# Nanobody mutations at the interface with a Pontibacter lipocalin-like protein

The target was a lipocalin-like domain-containing protein from Pontibacter.

Target sequence: MKKTTYVVYLGFIALTTLTACFEVEEPAPSFDAESVKASVQGRWAVEKVSNKLCRDNSCTSNTVAGTPQEYFEFRADSAYVLRTGASINATLCDAYKAEYDQGGVILLSNASRKERFKIVELKANKAVMESTFTGRDPAAVFTDTYYLYR

Starting nanobody: QVQLVESGGGSVQAGGSLRLSCAASGNLKMFFAMGWFRQGPGKEREGVASILINYRFTYYTDSVKGRFTISQDNAKNTIYLQMNSLKPEDTAMYFCAGTKSRYFDFGYSGDYSYWGRGTQVTVSS

Predicted starting complex, target first:
């Protein structure tokens, strides 16, 4: 048992004690599946998306602002998503089954697509999640990072 | 229902330049990738250049690297192919293509679902 301690006045508090529950080392978040499911419920607007591609030890990235029409909406074991690149009929969303796995993983699937999202940050009004995938060329690794708010 | 319309083809002497345009009737961001294919007389259609729309990453076939540049203008929903130092072997019908699929190969025409009608480029000696 161990503690990170904080000195309130100006310094660093090196305080043990577990039971007051202040802990060491900003521990790596252990996103419990049920907690993530409960916390993510509802509709999240898209602030921006960072689109990263790495190939042969070279990476590029680009950040694209979200539009007011774009969202991720989580409803129990379903999700409804309207993203950048939607057709000119932008009111049509993609519907998914949503599965919540340990480590902050959310799996969205339907007949056409399977997408894996890993929660990186989850607060009441802010969420950050990453989706990593490859296409036909496994040497090209894509990472999309969604910055969500509500 | 999104249409792709090429323009800018024509005849030019070797060493010259042309710029092809491909206007989409919808938002470019709907595509994962767009690109240019070409087909010369009696040849298979081959990939020339592509761009991953939201990633701004570009691919080129070896024979055009350093001479051709693909670019995008999201405000005009248009991609371009700037072709410099043209050679007679660049003579072909050039097609604009697009895909919404993340499962694609730059040079494989079967992975692209949206196609323009093509524009002819002829390079004379």
């Amino acid at each position: 048992m161990k503690k990170t301690t904080y000195v309130v006045y100006l310094g660093f508090i090196a305080l043990t004690t577990l039971t007051a529950c202040f802990e060491v080392e900003e521990p790596a978040p252990s996103f419990d599946a049920e907690s993530v499911k409960a916390s993510v419920q509802g509709r999240w607007a898209v602030e921006k998306v960072s689109n990263k591609l790495c190939r042969d030890n070279s990476c590029t990235s680009n950040t694209v602002a979200g539009t007011p029409q774009e969202y991720f909406e989580f409803r129990a074991d379903s999700a409804y998503v309207l993203r950048t690149g939607a057709s000119i009929n932008a009111t049509l969303c993609d519907a998914y089954k949503a599965e919540y796995d340990q480590g902050g993983v959310i799996l969205l699937s339907n007949a056409s697509r399977k997408e894996r999202f890993k929660i990186v940050e989850l607060k009441a009004n802010k969420a950050v999640m990453e989706s990593t995938f490859t296409g036909r060329d496994p040497a090209a690794v894509f990472t999309d990072t969604y910055y969500l708010y509500r | 229902q999104v249409q792709l319309v090429e323009s800018g083809g024509g005849s030019v002497q070797a060493g010259g330049s042309l710029r092809l345009s491909c206007a989409a009737s919808g938002n470019l961001k709907m595509f994962f990738a767009m690109g240019w294919f070409r087909q010369g007389p009696g040849k298979e259609r081959e990939g020339v250049a592509s761009i991953l729309i939201n990633y701004r990453f570009t691919y080129y076939t070896d024979s055009v690297k350093g001479r051709f540049t693909i670019s995008q203008d999201n405000a005009k929903n248009t991609i371009y192919l700037q072709m410099n130092s043209l050679k007679p072997e660049d003579t072909a019908m050039y097609f604009c293509a697009g895909t919404k699929s993340r499962y694609f190969d730059f040079g494989y025409s079967g992975d692209y679902s949206y196609w323009g009608r093509g524009t002819q480029v002829t390079v004379s000696s």

Structures and outcomes alike were computed rather than measured, with each effect read from a comparison of predicted interfaces.

## CDR1 and CDR2 aromatics

The binder bearing F32Y (numbered sequentially, not by an antibody scheme) was predicted to fall far below the starting design. In CDR1, F32 had rested against target F133 and F142, whereas the tyrosine variant could not be placed reliably on the target. The added hydroxyl may have been too polar or too bulky for that aromatic patch.

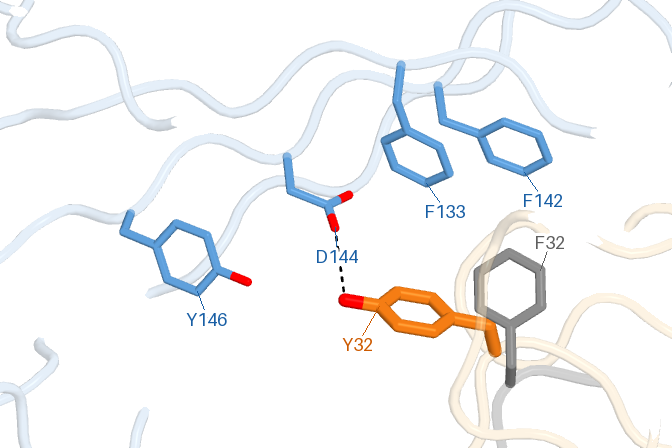
F32Y near target F133, F142, D144 and Y146, with the old side chain gray, the new one orange and target residues blue. Throughout, dashed lines are the polar contacts of just the one model drawn; the text goes by what most predictions agree on, which may be fewer bonds.

The F32T variant also showed far poorer predicted binding than the start, again without a trustworthy pose. A short, branched threonine probably could not cover the two target rings as phenylalanine had.

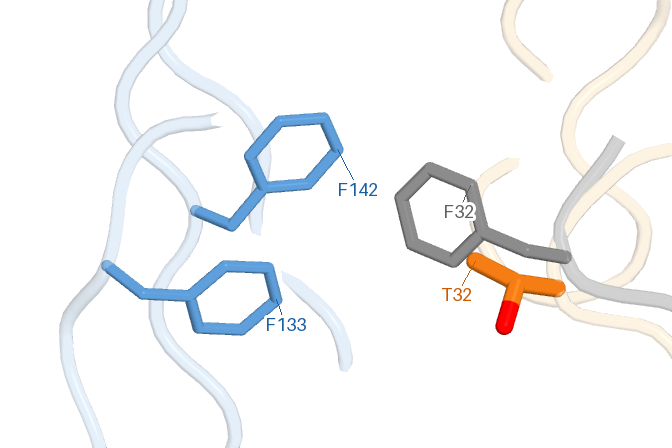
F32T beside target F133 and F142.

When F57L was assessed, the modelled binder underperformed the start by a wide margin. This CDR2 ring had lain against target L53 and T60, and with leucine the binder's placement became uncertain. Since leucine is also hydrophobic, the ring's size or flat face likely mattered.

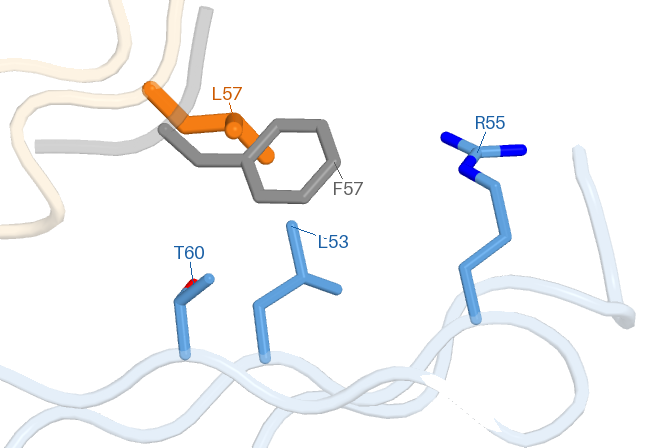
F57L with target L53, R55 and T60.

## CDR3, the target's R136 loop and nearby CDR2 positions

Y59F+R102A appeared to leave predicted binding about unchanged, so the starting design remained the current lead. In CDR2, Y59 had only grazed target R55, and F59 found no lasting partner, although binder F57 picked up contact with R55. In CDR3, alanine removed a positive charge near target R113, kept contact with F133 and formed a backbone-to-backbone hydrogen bond with R136. The two mutations could each have been neutral or could have offset one another.

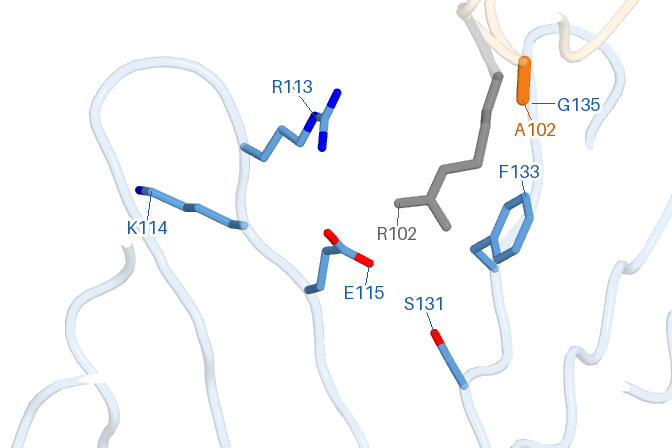
R102A among target R113, E115, F133 and their neighbours.

As for F104I, the binder ended up with better predicted binding and became the current lead. Both side chains at this CDR3 position merely brushed target R136. Binder N54 gained contact with target V64, but the local contacts did not explain the improvement.

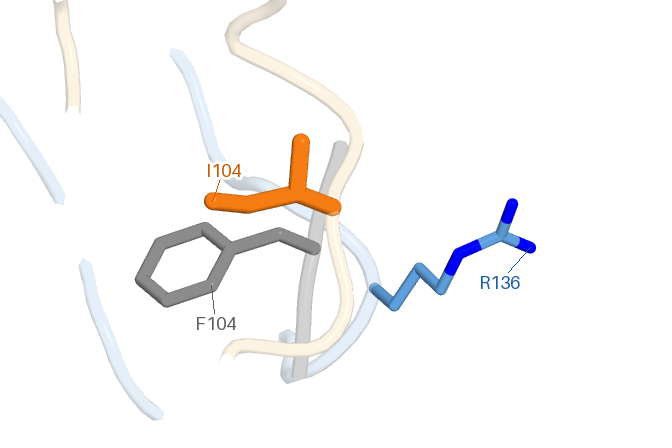
F104I next to target R136.

The binder bearing N54E was computed to perform far worse than the current lead. This CDR2 position kept its contact with target N51 and its backbone hydrogen bond to N62, but no longer reached V64. Elsewhere, binder R102 lost a salt bridge to target E115. A negative charge with no compensating partner may have been costly here.

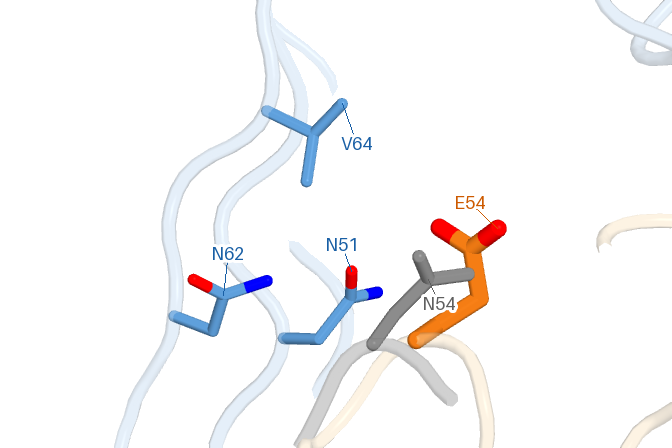
N54E with target N51, N62 and V64.

The D105P variant showed poorer predicted binding. Proline sat more closely against target R136 than aspartate had, but its CDR3 neighbour Y103 lost contact with target G135. Proline's restricted backbone may have distorted the loop, and removing a negative charge near an arginine could also have hurt.

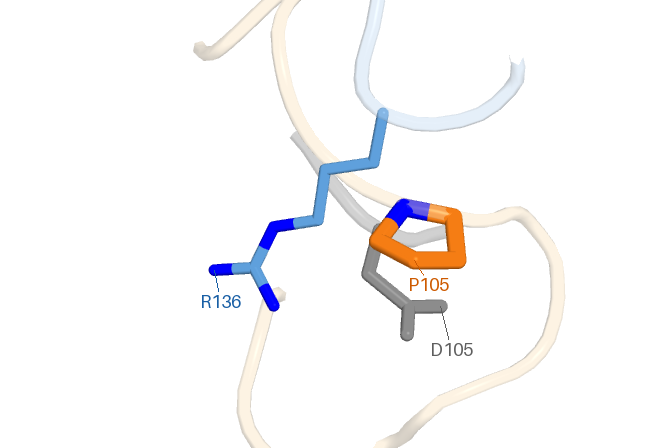
D105P beside target R136.

On assessment of N54L, the binder was predicted to perform like the current lead, and the mutation was not kept. Like glutamate, leucine retained the target N51 contact and N62 hydrogen bond while losing V64. That suggested that glutamate's charge, more than the missing V64 contact, had caused the earlier drop.

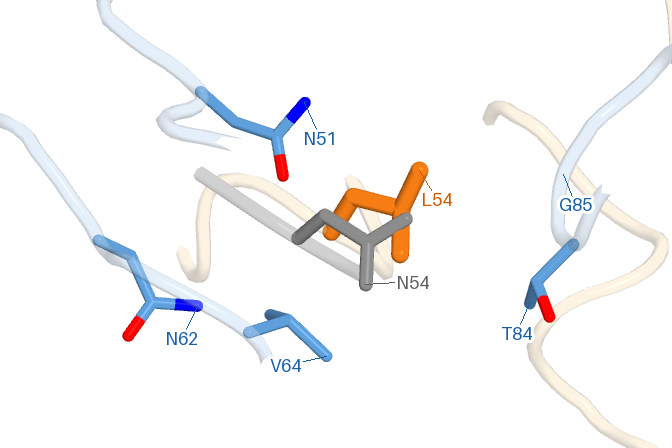
N54L near target N51, N62, V64, T84 and G85.

F106Y appeared to improve modelled binding and joined F104I in the current lead. The CDR3 phenylalanine had made no consistent contact, whereas tyrosine leaned against target D137 and hydrogen-bonded to it. This was the same chemical change as F32Y, but here the hydroxyl apparently found a suitable acceptor.

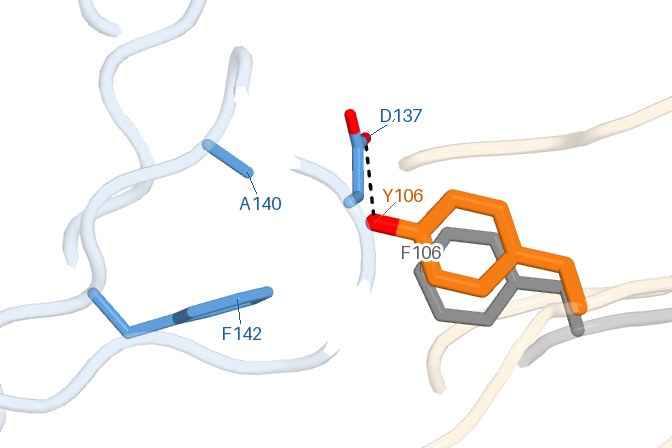
F106Y with target D137, A140 and F142.

As for N54S+Y103D, predicted binding ended up better, and both mutations were carried forward. Serine stayed against target N51 but gave up the backbone hydrogen bond to N62, and binder K29 lost contact with target V64. In CDR3, Y103 had rested on target G135 and R136, while aspartate made a salt bridge and a backbone hydrogen bond to R136. The new charge pair was a plausible contributor, but neither mutation was tried alone.

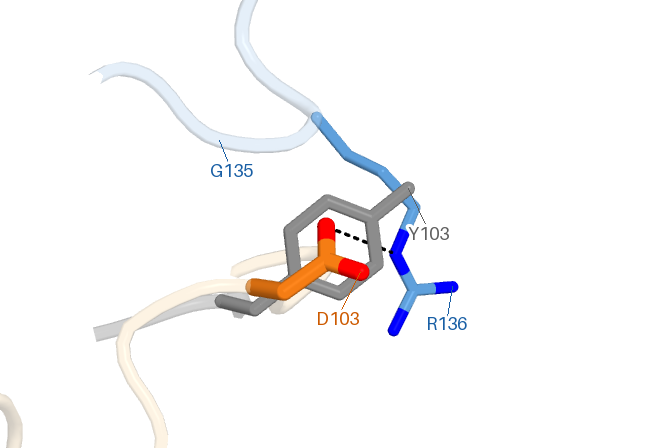
Y103D beside target G135 and R136.

## CDR3 position 111 and the target's F142 patch

The binder bearing D111W fell far short of the current lead in the predictions. D111 had formed a salt bridge with target R136, and tryptophan made no stable contact in its place. Binder D103 also lost its salt bridge to R136, and Y106 came away from target D137, suggesting that these CDR3 interactions depended on one another.

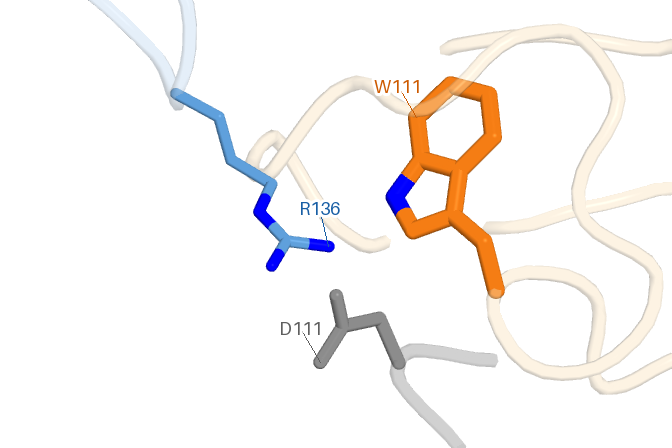
D111W with target R136.

The L52F variant showed weaker computed binding. In CDR2, leucine had touched target F142, and phenylalanine reached L53 as well. Binder S54 and Y55 gained backbone hydrogen bonds to target N62 and T60, respectively, and F57 gained contact with T60. However, binder K29 lost a salt bridge to target E70, and Y106 no longer packed against D137. The larger ring may have improved the fit of CDR2 at the other loops' expense.

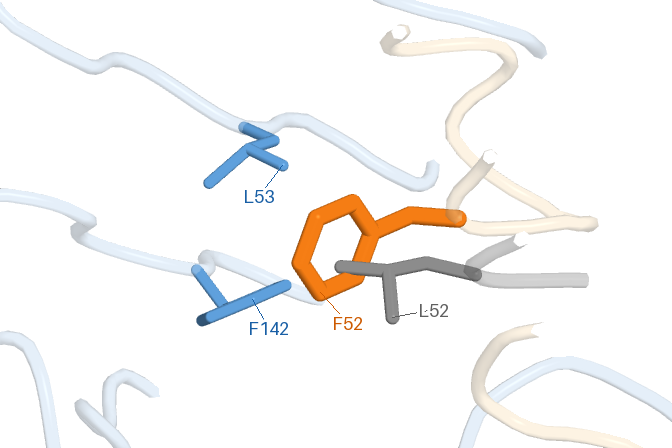
L52F next to target L53 and F142.

When F32W was assessed, the binder was predicted to underperform the current lead severely. Tryptophan still met target F133 and F142, but the binder shifted. Its F57 gained contact with target T60, while the K29 bridge to target E70 and the Y106 interactions with target D137 disappeared. The indole was probably too large to fit without displacing the rest of the interface.

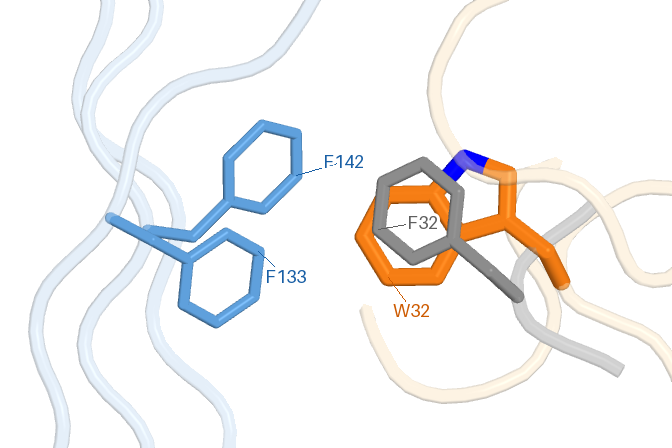
F32W against target F133 and F142.

S54A+Y55F appeared to impair predicted binding greatly, leaving no dependable pose. S54 had touched target N51, while its CDR2 neighbour Y55 had spanned target N51, K52, L53 and F142 and hydrogen-bonded to D144. Losing the tyrosine hydroxyl was a likely cause, although the serine hydroxyl was removed at the same time.

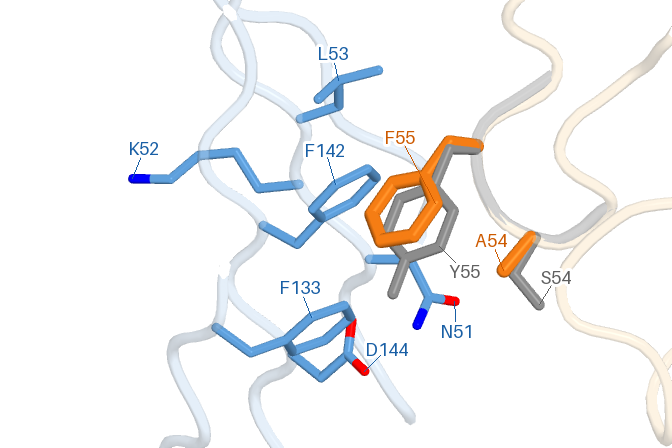
S54A+Y55F laid onto the earlier design's pose, with target N51, K52, L53, F133, F142 and D144.

As for Y55W+D111E, the binder ended up with far worse expected binding and could not be positioned with confidence. Tryptophan may have been unable to reproduce tyrosine's fit and its bond to target D144. Glutamate kept the charge that had paired with target R136, but on a longer side chain. Either mutation or both could have been responsible.

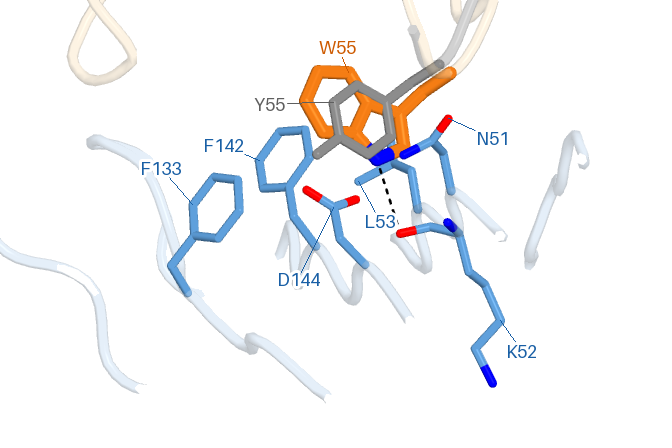
Y55W among target N51, K52, L53, F133, F142 and D144.

The binder bearing D111V was modelled as far weaker than the current lead. Valine lost the salt bridge to target R136 and found no steady replacement. The binder also lost D103's backbone hydrogen bond to R136, Y106's hydrogen bond to D137 and K29's salt bridge to E70. With both a small and a large uncharged residue faring badly, the missing carboxylate was the simplest explanation.

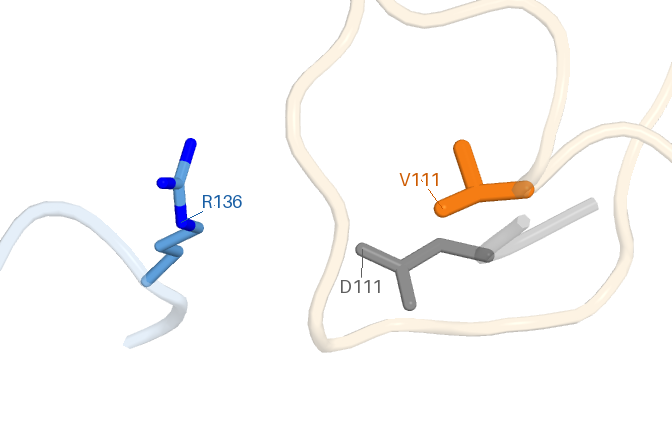
D111V beside target R136.

## The whole interface

The best design carried N54S+Y103D+F104I+F106Y. Its predicted binding was far better than that of the start, and its interface was modelled with confidence.

Final sequence: QVQLVESGGGSVQAGGSLRLSCAASGNLKMFFAMGWFRQGPGKEREGVASILISYRFTYYTDSVKGRFTISQDNAKNTIYLQMNSLKPEDTAMYFCAGTKSRDIDYGYSGDYSYWGRGTQVTVSS

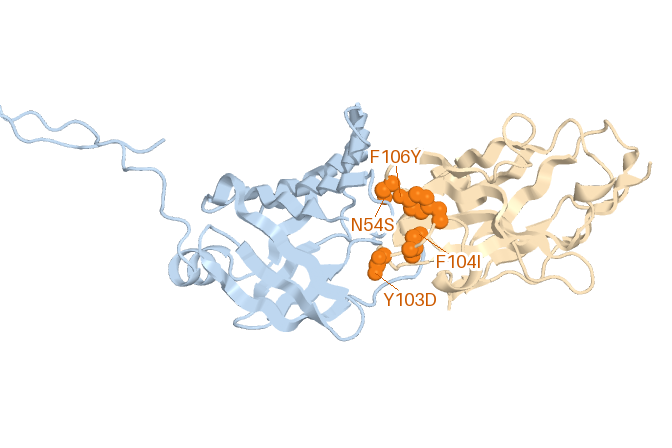
The final complex, with the target pale blue, the binder pale orange and side chains that differ from the start as orange spheres.

On the target's strands, the predictions favored closely fitted hydrophobic side chains. These were binder F32 on target F133 and F142, L52 on F142, and F57 on L53 and R55. Binder Y55 combined broad packing with a hydrogen bond to target D144, although it was only ever changed in double mutants. Position 54 accommodated uncharged asparagine, leucine and, alongside Y103D, serine.

At the target's R136 loop, the predictions favored complementary polar groups: aspartates at binder positions 103 and 111 for R136, and tyrosine at 106 for D137. Isoleucine was preferred to phenylalanine at 104 for no evident reason. Binder K29 and R102 added salt bridges to target E70 and E115, though an early variant lacking R102 held its ground.

The predictions disfavored tyrosine, threonine or tryptophan at binder position 32, phenylalanine at 52, glutamate at 54, leucine at 57, proline at 105 and hydrophobic replacements at 111. Extra contacts in one place did not pay off when the polar pairings with target E70 and D137 were disturbed.